Design review of a minibinder against HrpB1

The target is HrpB1, a type III secretion protein; the sequence may be one domain of it.

Target sequence: MLNAMMSVFSGGMRIGAMPELHDVLGALRAWQPDSPLADVCEARLLINQTEWREAANLLRHVTSRHANLPVVSALYALCLFMQHDDEWRRAATDAVDTGNDTAIAIVARFLNVPNDEAASVHGPELSTRVLAAIETTHALEHG

Starting binder, 65 residues: MSERQRRLKELFRRFVRVLKTSSDEDEILEAALAFLQYFARVYGLGPDSGDPAAREFYRALRRFL

Every structure and every effect on binding described here was computed by a structure prediction model, and none of it has been measured.

The first variant puts tyrosine in place of Arg13. The interaction between the target and this variant is predicted to suffer badly, so the starting design remains the current lead. Arg13 sits on the binder's first helix, where it lies against the target's Glu20 and forms a salt bridge with it. The model cannot place Tyr13 with any confidence. A likely reason is charge: tyrosine is neutral and cannot replace the salt bridge.

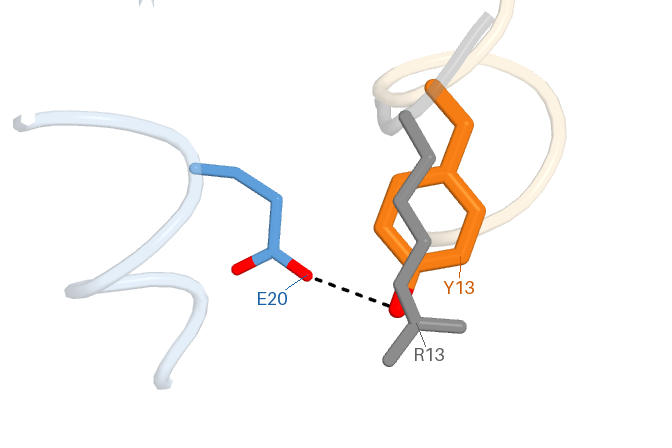
Close-up of tyrosine in place of Arg13, with the old side chain in gray, the new one in orange and the target's Glu20 in blue. Dashes in these pictures mark polar contacts in a single prediction; the text follows the consensus of the predictions, so the two can differ.

The next variant has alanine in place of Val16, also on the first helix. With this substitution, the binder is predicted to show a gain in affinity over the current lead, and Ala16 is carried forward. Val16 makes only glancing contact with the target's Glu20, Asp23 and Val24, and Ala16 still grazes Glu20 and Val24. The clearer change is next door, where the binder's Phe15 now packs against the target's Val24. Perhaps the smaller side chain leaves more room for that contact.

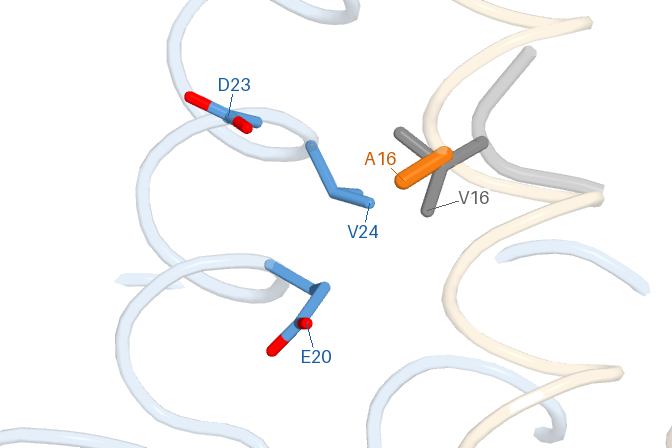
Close-up of alanine in place of Val16, with the target's Glu20, Asp23 and Val24.

Here's my read on valine in place of Leu36 together with leucine in place of Phe64: probably a large loss in affinity, so neither is kept. Leu36, on the second helix, packs against the target's Ser7 and Val8. Phe64, near the end of the third helix, has no steady contact in the current lead. Neither new side chain gets a trustworthy position. Both substitutions remove bulk, which may weaken the packing, but the pair does not show which one matters more.

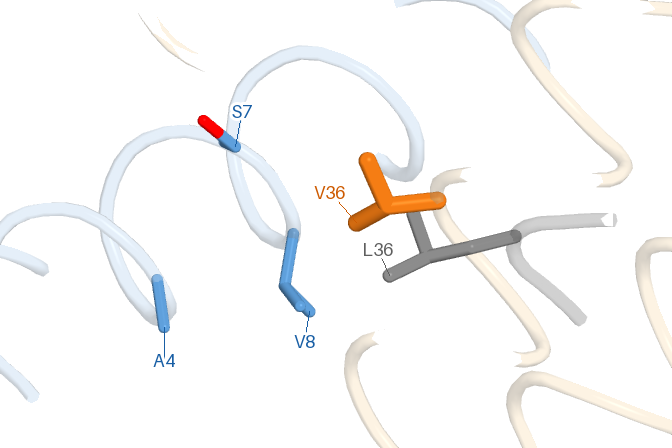
Close-up of valine in place of Leu36, with the target's Ala4, Ser7 and Val8.

Another variant carries glutamine in place of Glu56, on the third helix. The interaction between the target and this variant is predicted to be essentially unaffected, and the lead stays as it was. Glu56 has no steady partner in the lead, while Gln56 just grazes the target's Asn115. The binder's Phe64 also settles against the target's Asn3. With so little contact at position 56 before or after, losing its charge probably costs little.

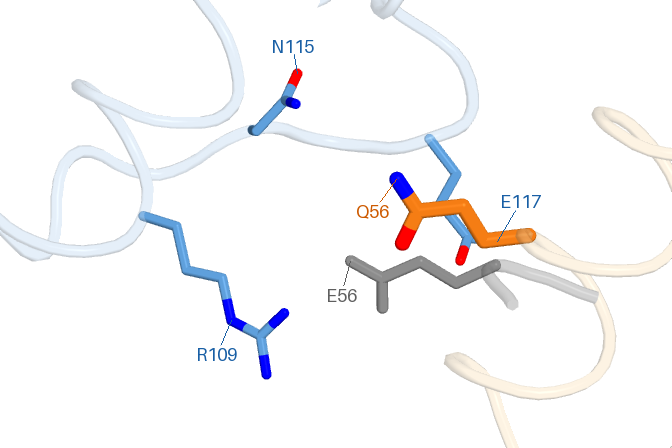
Close-up of glutamine in place of Glu56, with the target's Arg109, Asn115 and Glu117.

Three substitutions on the first helix come next as one variant: arginine in place of Lys9, histidine in place of Phe12 and glutamate in place of Ala16. With all three, the binder is predicted to show a large loss in affinity relative to the current lead, and none is kept. In the lead, Lys9 packs on the target's Ile15, Phe12 covers a broad patch from Val8 to Val24, and Ala16 grazes Glu20 and Val24. The model gives no dependable placement for any of the replacements. One plausible contributor is Glu16, whose negative charge would sit near the target's acidic Glu20, but the three effects cannot be separated.

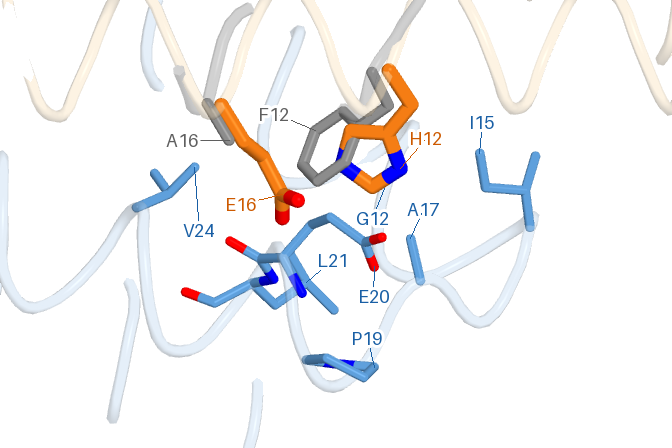
Close-up of histidine in place of Phe12 and glutamate in place of Ala16, laid onto the earlier design's pose, with target residues including Gly12, Ile15, Glu20, Leu21 and Val24.

Here's my read on leucine in place of Tyr43: probably a loss in affinity, so Tyr43 stays. This residue is on the second helix and packs against the target's Arg14 and Ile15. Leu43 only grazes Arg14 and no longer reaches Ile15. The smaller side chain, without an aromatic ring, probably covers less of this patch.

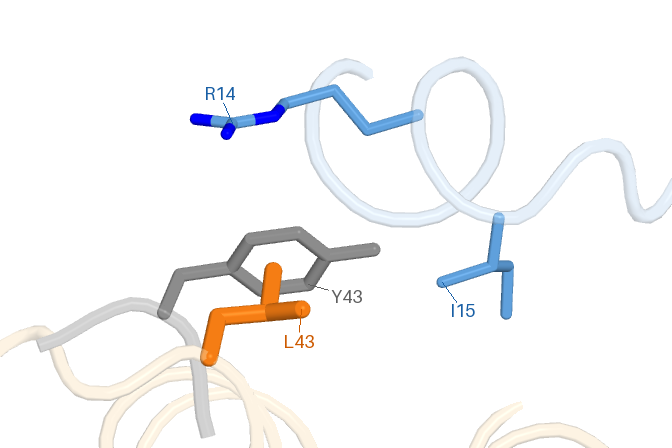
Close-up of leucine in place of Tyr43, with the target's Arg14 and Ile15.

The next variant combines histidine in place of Phe15 with tyrosine in place of Glu25. The interaction between the target and this variant is predicted to suffer heavily, and the lead is unchanged. Phe15, on the first helix, packs against the target's Met5, Val8 and Val24, while Glu25, on the second, lies against Met1 and Trp31. Neither replacement is positioned reliably. Histidine is smaller and more polar than phenylalanine, which probably suits that greasy pocket less well, though Tyr25 may share the blame.

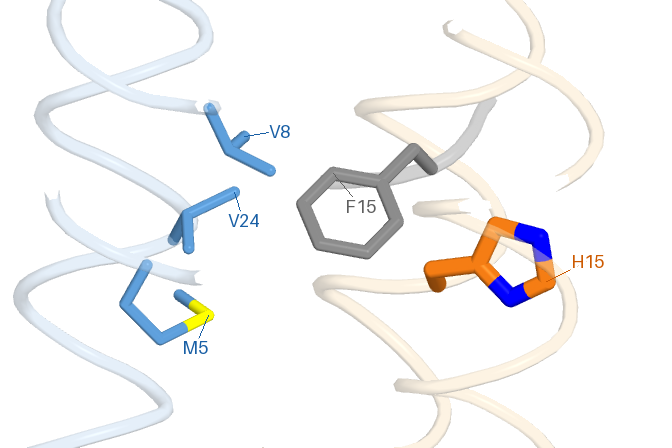
Close-up of histidine in place of Phe15, with the target's Met5, Val8 and Val24.

Histidine in place of Lys20 and asparagine in place of Phe39 are tried together. With both, the binder is predicted to show a large loss in affinity relative to the current lead, and both are dropped. Lys20, on the first helix, skims the target's Asp23 and Ala27; Phe39, on the second, packs on Gly11, Arg14 and Ile15. The model is unsure where either new side chain goes. Asparagine is small and polar, so it probably cannot replace the phenylalanine's packing, but the histidine's share is unknown.

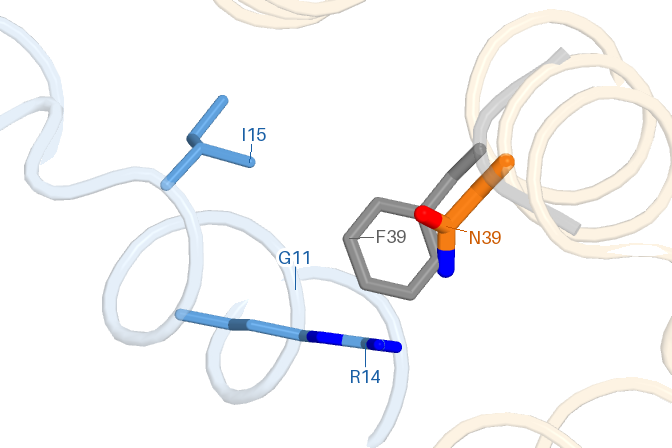
Close-up of asparagine in place of Phe39, with the target's Gly11, Arg14 and Ile15.

Here's my read on isoleucine in place of Phe12: probably a gain in affinity, and Ile12 joins the current lead. Phe12 spreads across the target's Val8, Gly12, Ala17, Glu20, Leu21 and Val24, whereas Ile12 keeps only Glu20 and Leu21. Nearby, the binder's Lys9 now packs on Glu20, and Ala16 on Asp23 and Val24. Against that, Ile28 lets go of Met5, Phe35 of Ile15 and Tyr43 of Arg14. The smaller side chain may let the first helix's neighbors sit closer, but the contacts alone do not explain the gain.

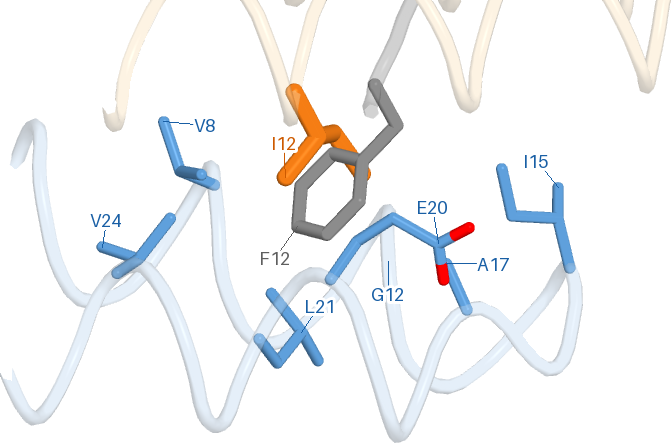
Close-up of isoleucine in place of Phe12, with target residues including Val8, Gly12, Glu20, Leu21 and Val24.

Valine in place of Ala60 is a small change on the third helix. The interaction between the target and this variant is predicted to be about the same as before, and Ala60 is retained. Both side chains merely brush the target's Ser7. The extra bulk finds no new partner, which fits the flat result.

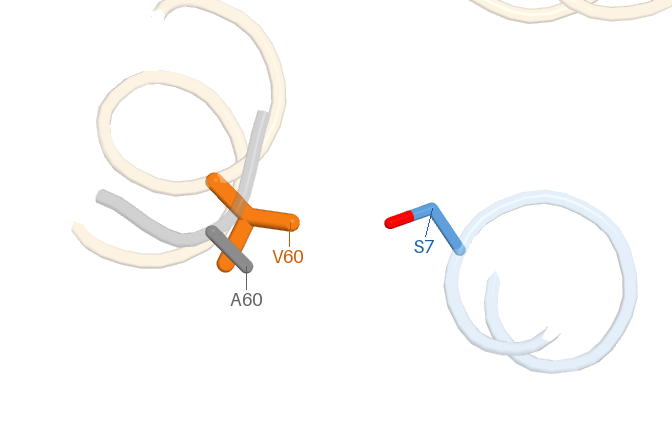
Close-up of valine in place of Ala60, with the target's Ser7.

The next variant pairs methionine in place of Arg13 with isoleucine in place of Leu29. With both, the binder is predicted to show a loss in affinity relative to the current lead, and neither is kept. Met13 still packs against the target's Glu20 but has no charge with which to form the salt bridge. Ile29, on the second helix, packs on the target's Met1, where Leu29 only grazes Ala4. The lost charge pairing is the likelier cause, although the variant does not isolate it.

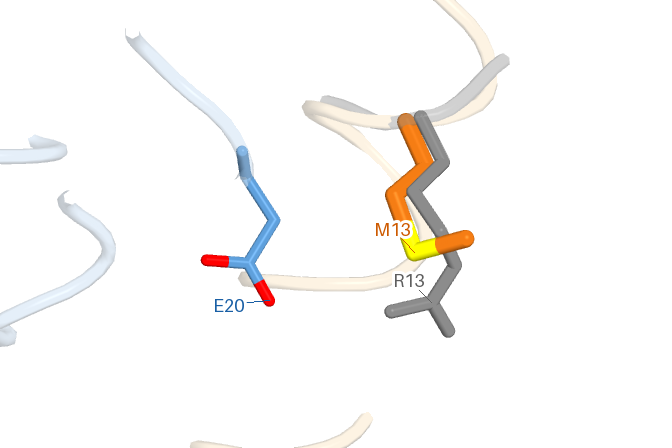
Close-up of methionine in place of Arg13, with the target's Glu20.

Here's my read on tyrosine in place of Phe39: probably no real difference, and Phe39 stays in the lead. Tyr39 still packs on the target's Gly11 and Arg14 and adds a hydrogen bond to Arg14, but it gives up Ile15. The two rings are similar in size, and the polar gain may roughly offset the lost greasy contact.

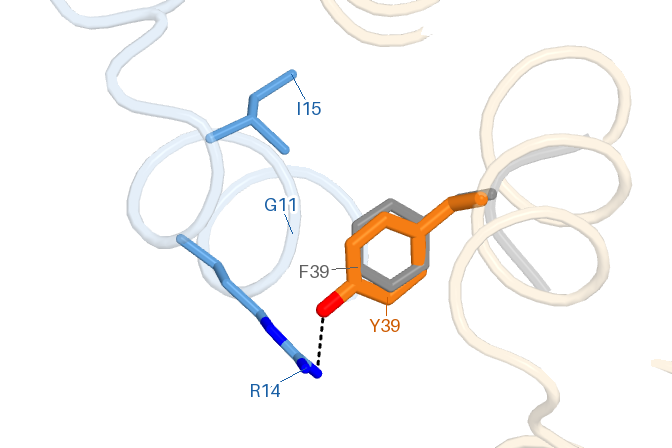
Close-up of tyrosine in place of Phe39, with the target's Gly11, Arg14 and Ile15.

Glycine in place of Lys9 and glutamine in place of Leu36 form the next variant. The interaction between the target and this variant is predicted to suffer severely, and both are left behind. Lys9 packs on the target's Ala17 and Glu20, while Gly9 only skims Ile15 and Glu20. Gln36 keeps Ser7 but loses Val8. The disturbance spreads: the binder's Lys20 loses its salt bridge with Asp23, Phe39 leaves Ile15, and Phe64 moves from Ala4 toward Met6 and Val71. Glycine has no side chain to pack and glutamine is polar where leucine was greasy, so either could contribute.

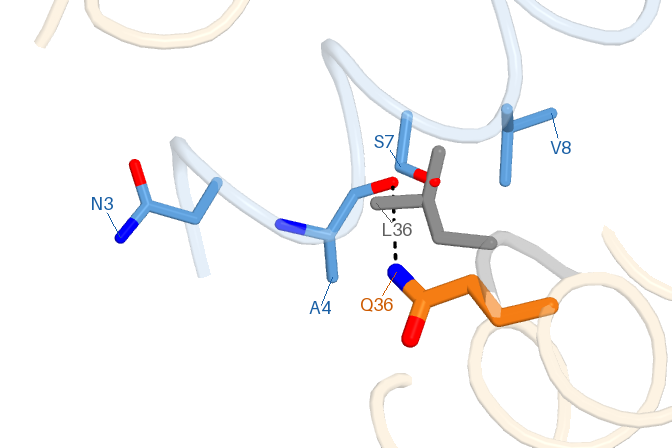
Close-up of glutamine in place of Leu36, with the target's Asn3, Ala4, Ser7 and Val8.

The next variant has leucine in place of Phe35, on the second helix. With this substitution, the binder is predicted to show a loss in affinity relative to the current lead, so Phe35 remains. It packs on the target's Val8 and Gly11; Leu35 holds only Val8, and the binder's Phe39 also loses Arg14. The smaller leucine probably fills less of the space that the aromatic ring covers.

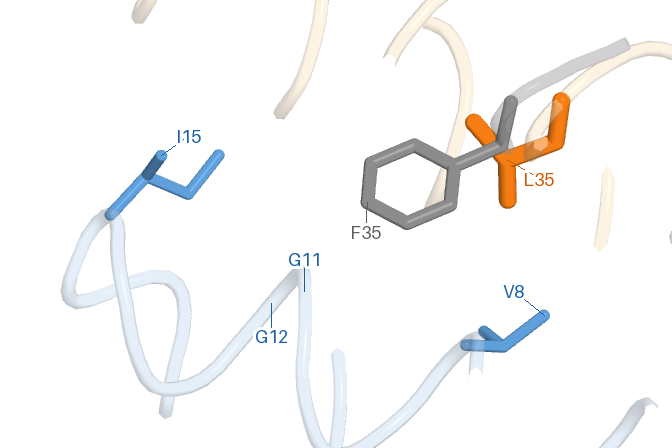
Close-up of leucine in place of Phe35, with the target's Val8, Gly11, Gly12 and Ile15.

Here's my read on phenylalanine in place of Arg59 together with lysine in place of Phe64: probably no real difference, and the lead does not change. Both positions are on the third helix. Arg59 has no steady contact, and Phe59 only brushes the target's Glu117. Phe64 packs on Asn3 and Ala4, which Lys64 merely grazes. The contacts would suggest a small loss at position 64, so they do not fully explain the level result.

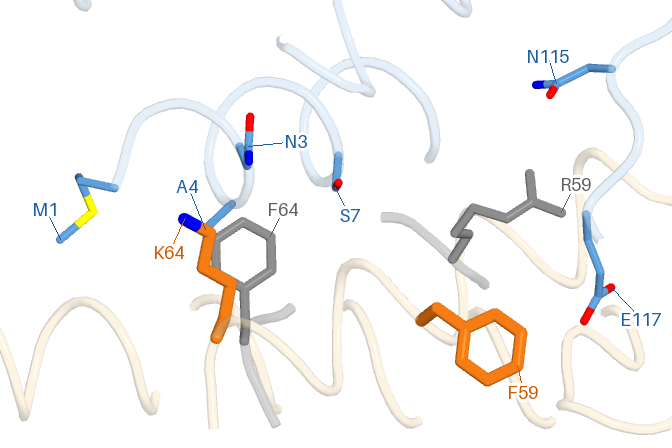
Close-up of lysine in place of Phe64 and phenylalanine in place of Arg59, with target residues including Asn3, Ala4, Asn115 and Glu117.

Three substitutions arrive together next: histidine in place of Lys9, aspartate in place of Ala54 and alanine in place of Phe57. The interaction between the target and this variant is predicted to benefit, and all three are carried forward. His9 packs on the target's Ile15, Ala17 and Glu20 and hydrogen-bonds to Glu20. Asp54, on the third helix, forms a salt bridge with Arg14, which also regains packing from the binder's Tyr43. Ala57 gives up Phe57's contact with Ser7. The new pairing of opposite charges at Arg14 may help, but the gain belongs to the set, not to any one member.

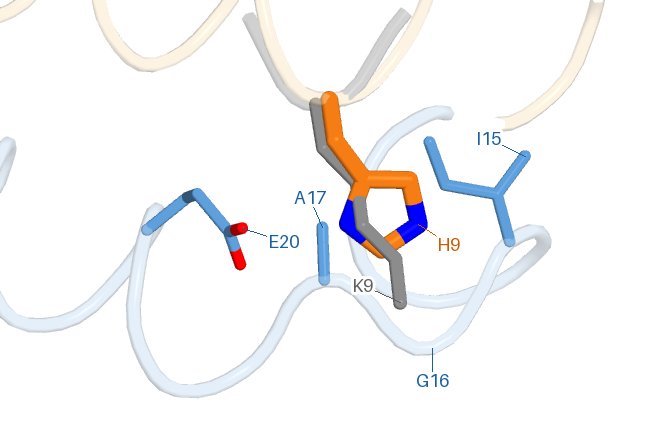
Close-up of histidine in place of Lys9, with the target's Ile15, Gly16, Ala17 and Glu20.

The next variant has arginine in place of Lys20 and lysine in place of Gly50. With both, the binder is predicted to show a gain in affinity over the current lead, and both are carried forward. Lys20 already has a salt bridge with the target's Asp23 and packs on Ala27. Arg20 keeps both and adds a hydrogen bond to the backbone of Asp23. Lys50, in a loop, touches nothing steadily, as Gly50 did before it. The added hydrogen bond is the more visible explanation, though the pair was not split.

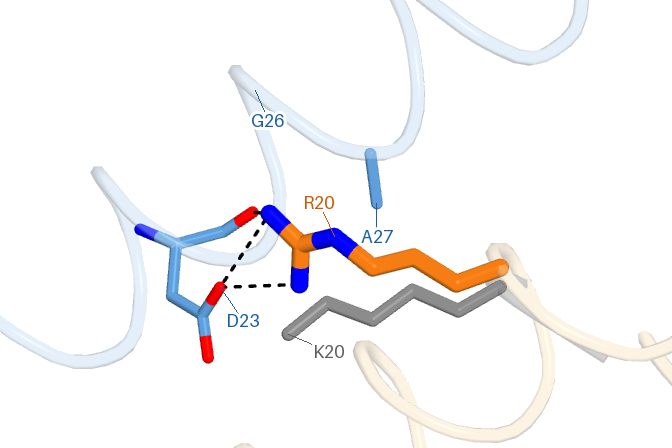
Close-up of arginine in place of Lys20, with the target's Asp23, Gly26 and Ala27.

Here's my read on valine in place of Leu36, now on its own: probably a loss in affinity, and Leu36 is kept. Val36 still packs on the target's Ser7 but no longer on Val8, and the binder's Glu25 loses Trp31. Valine is the shorter side chain, which probably accounts for the lost reach to Val8.

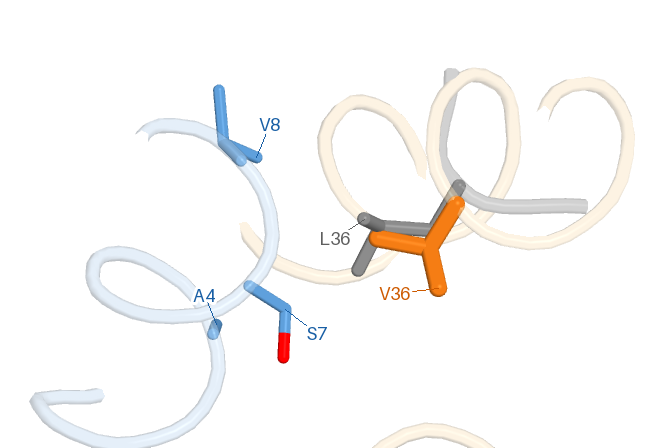
Close-up of valine in place of Leu36, with the target's Ala4, Ser7 and Val8.

Proline in place of Arg20, leucine in place of Glu56 and glycine in place of Arg59 make up the next variant. The interaction between the target and this variant is predicted to suffer, and none of the three is kept. Pro20 still packs on the target's Ala27 but loses both the salt bridge and the hydrogen bond to Asp23. Leu56 just touches Asn115, which Gly59 no longer does. The binder's Ile12 also loses Leu21, while Glu25 trades Trp31 for Met1 and Leu19 picks up Met5. The missing positive charge at position 20 is a likely cause, but not an isolated one.

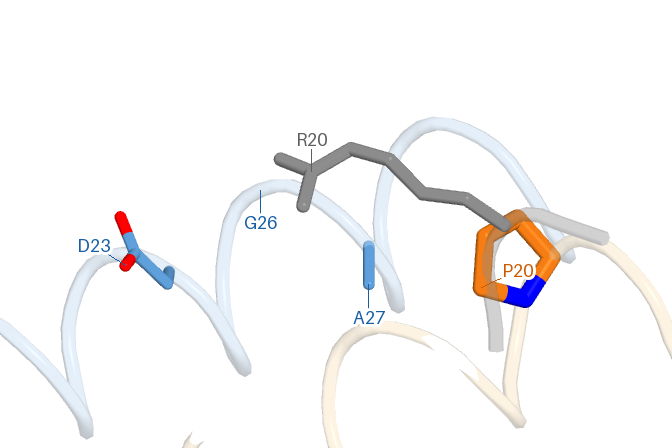
Close-up of proline in place of Arg20, with the target's Asp23, Gly26 and Ala27.

That was the last variant, so the overall best is the lead carrying His9, Ile12, Ala16, Arg20, Lys50, Asp54 and Ala57. It is predicted to bind far better than the starting design.

Final binder: MSERQRRLHELIRRFARVLRTSSDEDEILEAALAFLQYFARVYGLGPDSKDPADREAYRALRRFL

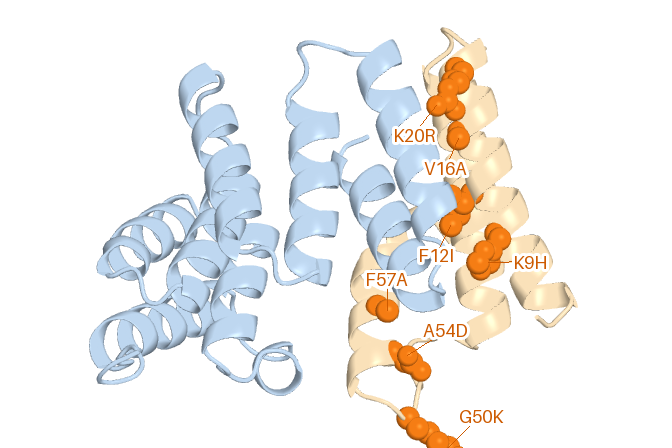
The whole final complex, with the target in pale blue, the binder in pale orange and the side chains that differ from the start as orange spheres.

For this target, the predictions favor a binder whose first two helices combine greasy packing with well-placed positive charge. On the first helix, position 13 wants arginine facing the target's Glu20: tyrosine alone loses heavily, and methionine loses in a pair. Position 20 wants a positive charge near Asp23, with arginine apparently preferable to lysine; histidine and proline both appear in losing variants, though never alone. Position 9 does well as histidine, within a winning set, and glycine there is a poor bet. Isoleucine at 12 and alanine at 16 each improve the prediction on their own, so more bulk is not always better here.

Phe15 is worth keeping beside Met5, Val8 and Val24, although its one replacement was tested in company. On the second helix, the case is firmer: Phe35, Leu36 and Tyr43 each lose predicted affinity when replaced alone by a smaller greasy residue. Position 39 accepts phenylalanine or tyrosine, while asparagine sits in a heavily losing pair.

The third helix seems more forgiving. Changes at 56 and 60 alone make no real difference, and position 64 gives mixed signals in combinations. Asp54 is a promising partner for the target's Arg14, still to be tested by itself. Above all, avoid giving up the positive charges facing Glu20 and Asp23, trimming the second helix's large greasy side chains, or putting polar residues in their place; be wary, too, of negative charge beside the target's acidic patch.